Substitutions in a minibinder against a Thalassobaculum toxin

The starting design was a helical minibinder of 94 residues, modelled against a toxin from Thalassobaculum, possibly a single domain of it. Structures and outcomes alike were computed, with the effect of each change inferred from a predicted complex and never measured.

Target sequence: MALYRVSRKAQSDIRDIGLHTQRQWGAGQRRKYLAGMEHRFRQLAENPDIAPERTEFNPPVRLARYEKHWVVYLVEPDGVFIVRVVHERMHLPDHLSDT

Starting binder sequence: MLSDKEYEKMSPKELLERLRELAEKAKKENPKTGAGVPFFQNLAVYIAELLGKKSSGEKKKKYAEALKELIKIKSGDVSDIEKMLEILEKIINQ

A model of the two together, with the target as the first chain:
Amino acid sequence: MALYRVSRKAQSDIRDIGLHTQRQWGAGQRRKYLAGMEHRFRQLAENPDIAPERTEFNPPVRLARYEKHWVVYLVEPDGVFIVRVVHERMHLPDHLSDT
Amino acid sequence: MLSDKEYEKMSPKELLERLRELAEKAKKENPKTGAGVPFFQNLAVYIAELLGKKSSGEKKKKYAEALKELIKIKSGDVSDIEKMLEILEKIINQ
């Protein structure tokens, strides 16, 4: 079974997205949005090469879209490592340079 | 995955059992990484809010406080799953 791991920073990203979604649209939307996000992570773990490596980052990462967010991940032998989950309008170099 | 209407019809005991099932799945699938913790937290928060809406008086206040406690958990350690279960279990079993 393909696996995904989630960095500490990405866990914080997911919690913040959940809080924001709940505040704006309620607990039902939070549940649905985050459940869909987990499904996306499992899809990436099963097919890590869906997105190409982006060598403009150091280390190079892959970016996959989920709704209004970019899922930033690395490929591992048994799946993927989710590095960050950032809003589509964020400037990615600034957010990734601290990781 | 259950719909909002399906969750709304479940008793507090049934909701706790559903949460325990997800907890076991998360611990089994991600025993070392805590990767399932934010998603478990997501369901726990939903259940706390749902039970708060269905409750009155002291139970409603307890669920509101539980919601605040659940949201504060940030470490993402697998042990957080048991902490979140205990928060809701204590209220449901009272």

The binder's third helix made much of the contact. Its A35 lay against the target's Y4, R5 and V6 strand, P38 and F39 met the neighboring helices, and N42, V45, Y46 and E49 ran along the target's A27 to L34 stretch. Near the binder's N-terminus, L2, D4 and Y7 gathered around target R31, while a later loop brought K74 and S75 to target R15 and R8. Each variant was built on the working design, the best so far, and compared with it. All substitutions were in the binder.

The first variant, F39->I, changed a ring that lay against target Y4, I14, L34, M37, E38 and F41. Predicted binding was much weaker, and the complex could not be modelled with confidence. Isoleucine is hydrophobic but shorter and branched near the backbone, so it probably could not fill the same space.

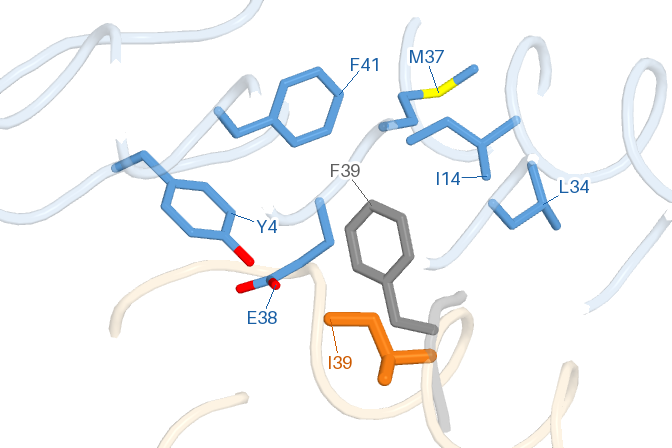
F39->I beside target Y4, I14, L34, M37, E38 and F41, with the old side chain gray, the new one orange and target residues blue. These views use one predicted model apiece and draw its polar contacts as dashes; the text counts only contacts that most of the models share.

N42->L replaced an asparagine that hydrogen-bonded to target R30 and the backbone of R31, and rested on R30 and L34. This was predicted to weaken binding greatly, with no reliable placement of the binder. Leucine is similar in size but has no polar group, suggesting that the amide's hydrogen bonds mattered.

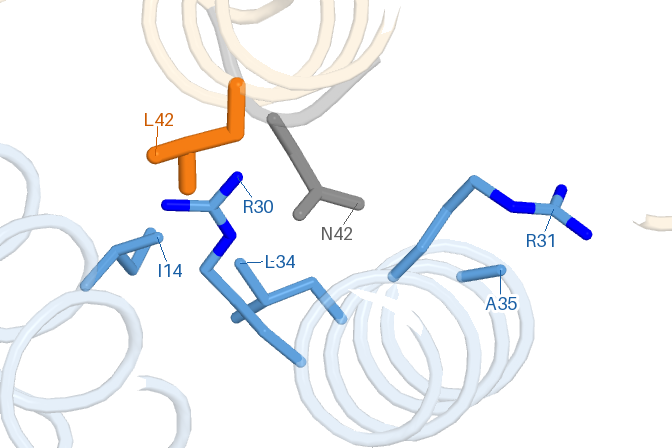
N42->L with target I14, R30, R31, L34 and A35.

Next came D4->N/P38->D/F39->A/E49->F. D4 had formed a salt bridge with target R31, P38 had touched Q11 and I14, F39 had occupied its largely hydrophobic patch, and E49 had met A27. Predicted binding fell sharply and the pose became uncertain. Losing the ring could have been enough, but the substitutions could not be judged separately.

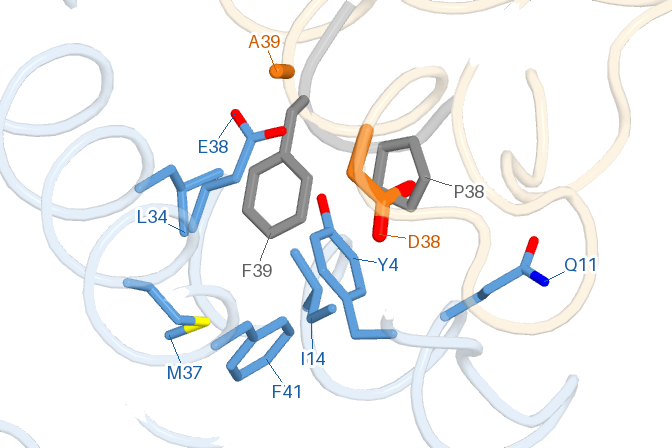
F39->A and P38->D, overlaid on the earlier design's pose, with target Y4, Q11, I14, L34, M37, E38 and F41.

In Y7->Q, the original tyrosine lay against target R31. The variant was predicted to bind far more weakly and had no dependable pose. An aromatic ring offers arginine a broad, flat surface that glutamine probably could not supply.

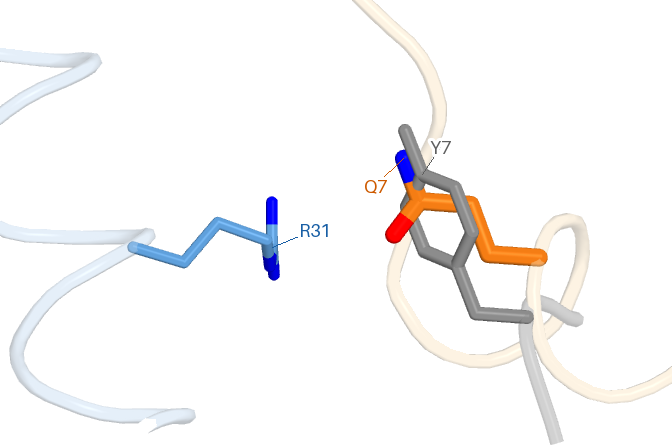
Y7->Q next to target R31.

F39->S put a small hydroxyl side chain in place of the ring among target Y4, I14, L34, M37, E38 and F41. Binding was predicted to be much weaker, and the binder's position was unresolved. Serine would likely leave most of that surface uncovered.

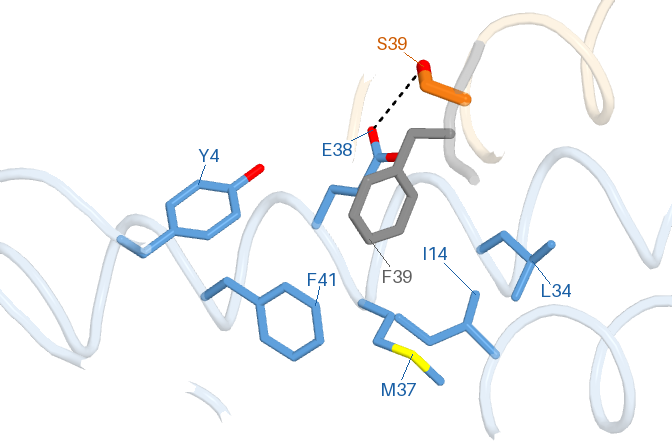
F39->S among target Y4, I14, L34, M37, E38 and F41.

L43->F/V45->I/Y46->F/E49->P altered the later part of the third helix. L43 had grazed target R31, V45 had rested on R30, Y46 on A27, G28 and R31, and E49 on A27. Together they weakened predicted binding greatly and left no trustworthy complex. Proline may have disturbed the helix, though no single cause was isolated.

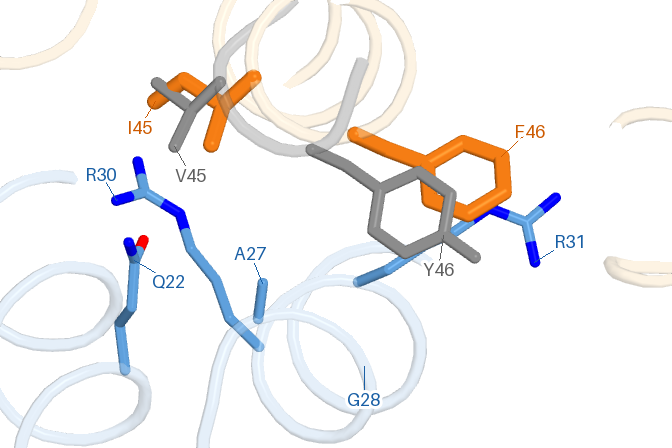
Y46->F and V45->I with target Q22, A27, G28, R30 and R31.

M1->D changed the binder's first residue, which touched the target's A35. Predicted binding was stronger, and this became the working design. D1 kept that contact and added a salt bridge to target R31, a plausible source of the gain. Binder N42 also came against R31, while S75 lost its backbone hydrogen bond to target R8.

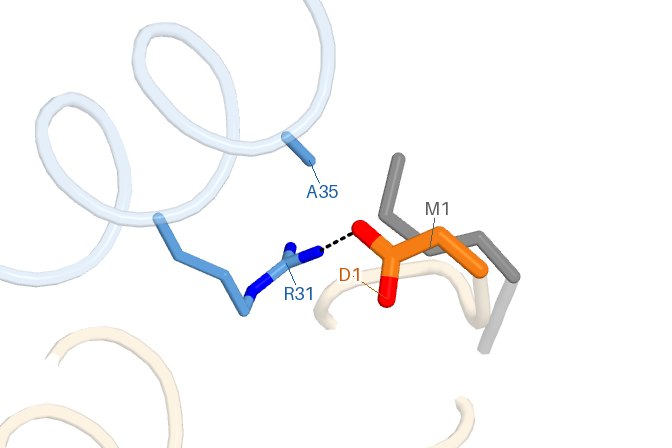
M1->D near target R31 and A35.

With D1 in place, F39->N replaced the ring lying on target Y4, I14, L34, E38 and F41. The result was a large drop in predicted binding. N39 hydrogen-bonded to target E38 but lost the ring's packing, and binder A35 and P38 came away from target V6 and Q11. Polar bonding apparently could not make up for the lost hydrophobic contact.

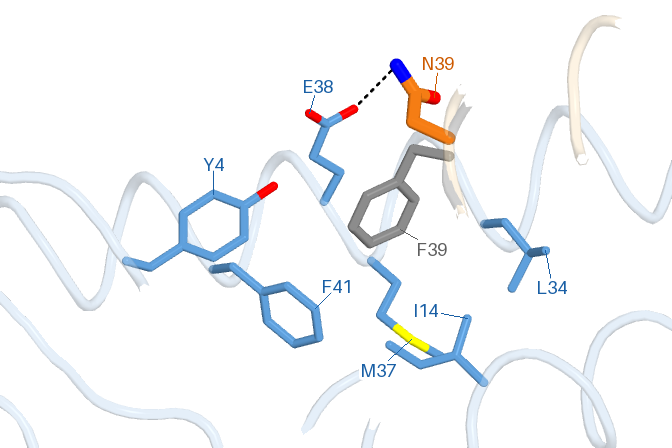
F39->N with target Y4, I14, L34, M37, E38 and F41.

L67->M, in the fourth helix, exchanged a leucine that only brushed target Q22. It was predicted to strengthen binding and was carried forward alongside D1. Methionine touched Q22 just as lightly, so the contacts did not explain the gain.

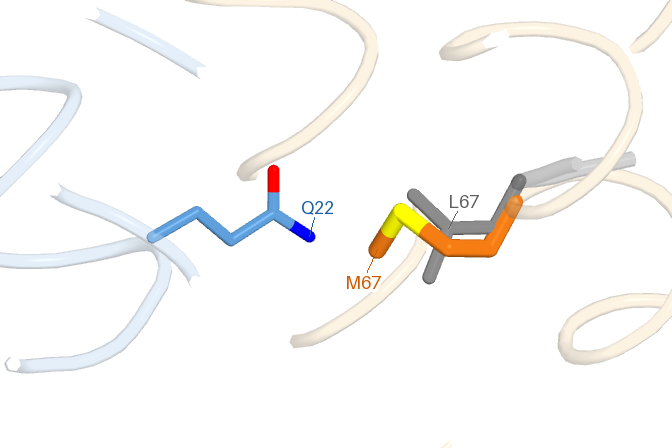
L67->M beside target Q22.

L43->E introduced an acid where leucine had made glancing contact with target R31. Predicted binding was about the same, and the substitution was not kept. E43 packed and formed a salt bridge with R31, and binder T33 gained a backbone hydrogen bond with target V6. However, binder D1 lost its hold on target R31 and A35, and D4 its salt bridge to target K32, so gains and losses may have cancelled.

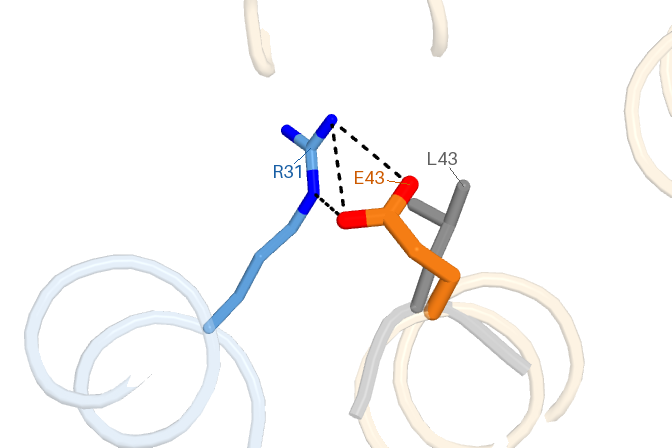
L43->E beside target R31.

The next variant was Y7->F/E29->D/F39->A/V45->F. Y7 had lain on target R31, E29 had paired with R42 while sitting near the like-charged E38, F39 had covered the patch around I14 and L34, and V45 had touched R30. Predicted binding was far weaker, with no convincing pose. This fitted the earlier sensitivity of position 39 but did not show whether phenylalanine could serve at position 7.

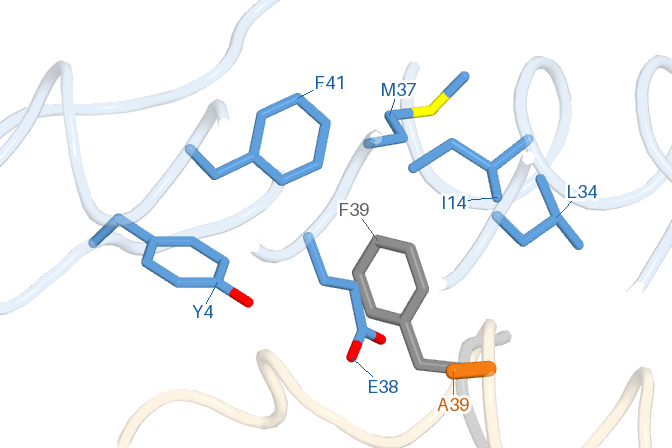
F39->A with target Y4, I14, L34, M37, E38 and F41.

Y7->D exchanged the ring on target R31 for a short acid. The prediction was for much weaker binding. D7 made no lasting contact with the target, and binder D1 left target A35. Despite its complementary charge, aspartate seemed too short to take over from tyrosine.

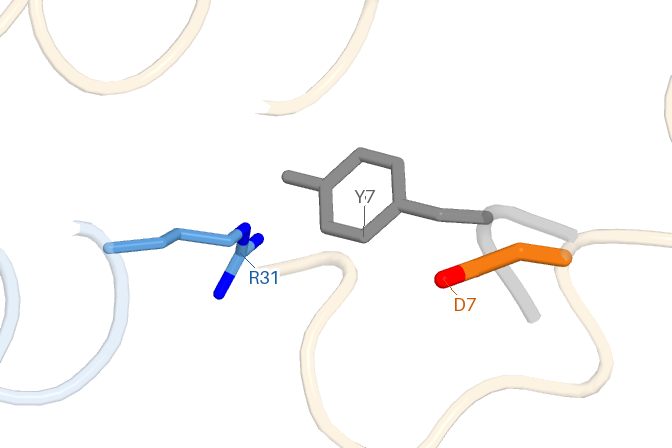
Y7->D near target R31.

Y7->E placed a longer acid at the same contact with target R31. It was predicted to weaken binding greatly. E7 did form a salt bridge with R31, but binder D1 lost its own, and N42 lost its hydrogen bond to target R30. Since glutamine, aspartate and glutamate all fared poorly, the tyrosine's bulk and flat face probably mattered more than charge pairing.

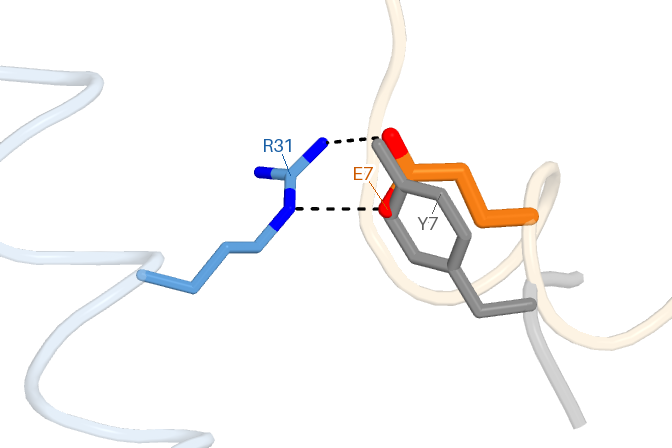
Y7->E near target R31.

A35->L enlarged the binder's alanine that rested on target V6. Predicted binding dropped steeply, and no pose could be assigned with confidence. Leucine may have been too large for the gap against the strand in this arrangement.

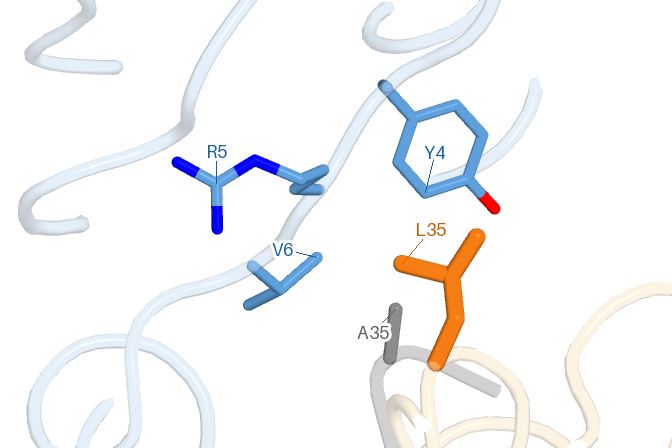
Binder A35->L against target Y4, R5 and V6.

N30->Q/A35->L/L43->E/I91->V followed. Binder N30 had skimmed target Y4 and R5, A35 had rested on V6, L43 had grazed R31, and I91 had no persistent target contact. The combination was predicted to strengthen binding and became the working design, retaining D1 and M67.

The binder shifted on the target. L35 now packed against target Y4, V6, E38 and F41, taking over part of the surface once covered by F39. Q30 hydrogen-bonded to target Q11, E43 formed salt bridges with R30 and R31, and V91 stayed clear of the interface. Binder T33 made a backbone hydrogen bond with target V6, while D1 and L2 let go of R31. On the same background, A35->L alone had been very unfavorable and L43->E alone neutral, so the gain appeared to depend on combining substitutions, perhaps because the shift made room for leucine.

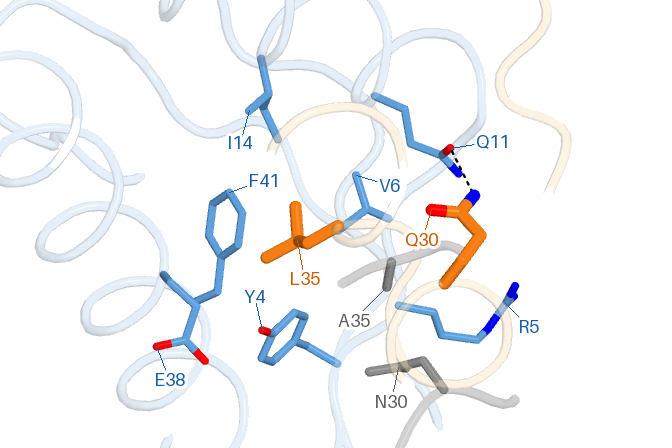
Binder A35->L and N30->Q with target Y4, R5, V6, Q11, I14, E38 and F41.

Q41->E added a charge to a binder side chain lying on target R15. Predicted binding was essentially unchanged, and Q41 stayed. E41 formed salt bridges with target R15 and R30, but binder P38 lost contact with target Q11 and R15, and D4 with the backbone of G28. Those losses, or the cost of taking charged groups out of water, may have offset the new pairs.

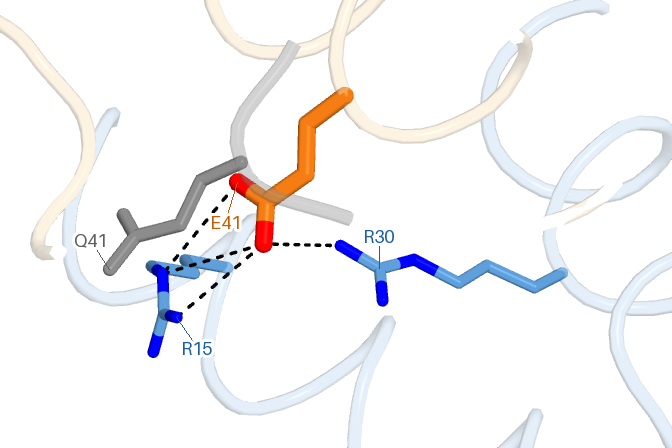
Q41->E with target R15 and R30.

G76->A added a methyl group to a loop residue that lightly touched target R8 and Q11. It made no clear difference to predicted binding and was set aside. A76 packed on Q11, while binder S75 lost the backbone hydrogen bond to target R8 that it had by then regained, and K74 traded packing on R15 for a backbone hydrogen bond. The loop seemed to exchange contacts of similar value.

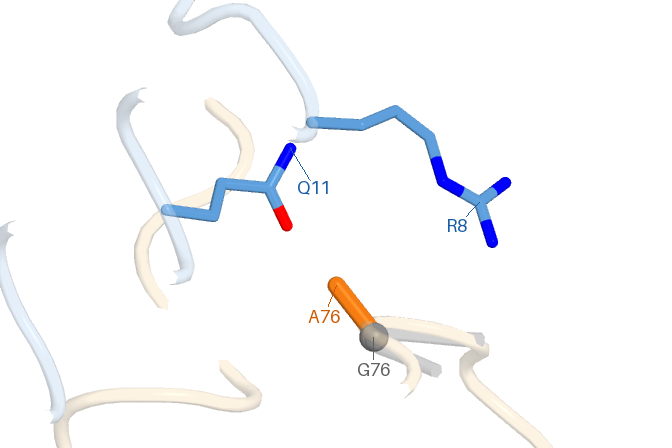
G76->A near target R8 and Q11.

Y46->F removed the hydroxyl from a ring resting on target A27. Predicted binding held level, so the working design kept tyrosine. F46 stayed on A27 and also reached target Q22, suggesting that the hydroxyl contributed little in this pose.

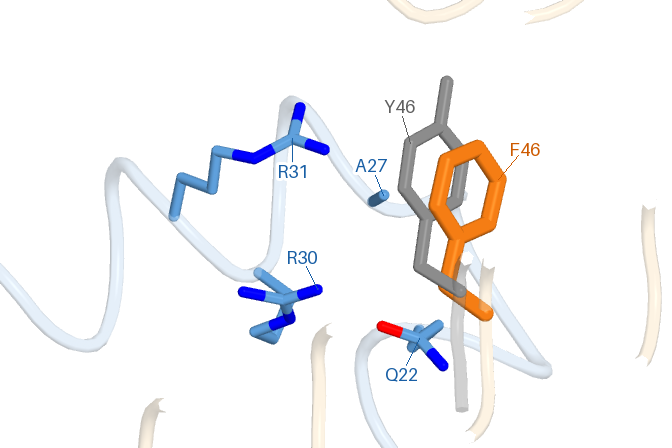
Y46->F with target Q22, A27, R30 and R31.

I73->E changed a loop residue in faint contact with target R15. Predicted binding was weaker, and the substitution was dropped. E73 found no stable partner despite the nearby arginine, and binder P38 and F39 lost their packing on target Q11 and I14. Isoleucine may have supported the binder's own structure, with indirect effects on the interface.

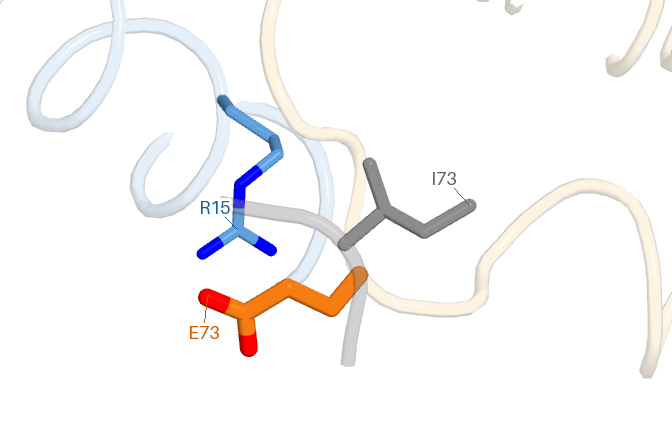
I73->E near target R15.

The best design overall carried M1->D/N30->Q/A35->L/L43->E/L67->M/I91->V. Its interface was modelled with confidence, and its predicted binding was far stronger than that of the starting design.

Final binder sequence: DLSDKEYEKMSPKELLERLRELAEKAKKEQPKTGLGVPFFQNEAVYIAELLGKKSSGEKKKKYAEAMKELIKIKSGDVSDIEKMLEILEKVINQ

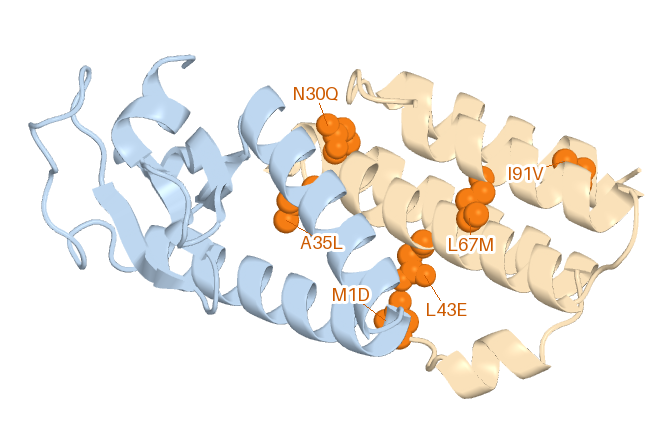
The final complex, with the target pale blue, the binder pale orange and side chains that differ from the start as orange spheres.

Against this target, the predictions favor hydrophobic cover of the surface formed by Y4, V6, I14, L34 and F41. In the final pose, binder F39 covered I14 and L34, and L35 covered the rest, although that leucine was favorable only in company with other substitutions. They also favor tyrosine at binder position 7 against target R31, and a hydrogen-bonding asparagine at 42 near target R30, though these positions and 39 were tested only before the pose shifted. At binder position 46, either tyrosine or phenylalanine suited target A27.

Around that core, binder D4 and E43 paired with target R31, E43 also with R30, and D77 with R8, while Q30 and the backbone of T33 hydrogen-bonded to target Q11 and V6. Aspartate at 1 and methionine at 67 each improved predicted binding when introduced, though neither was a firm contact in the final pose. The predictions argue against smaller or polar residues at 39, leucine at 42, glutamine or an acid at 7, and glutamate at 73. They also caution against adding acids simply because the target is rich in arginine, since a new salt bridge brought no predicted gain when existing contacts were lost in exchange.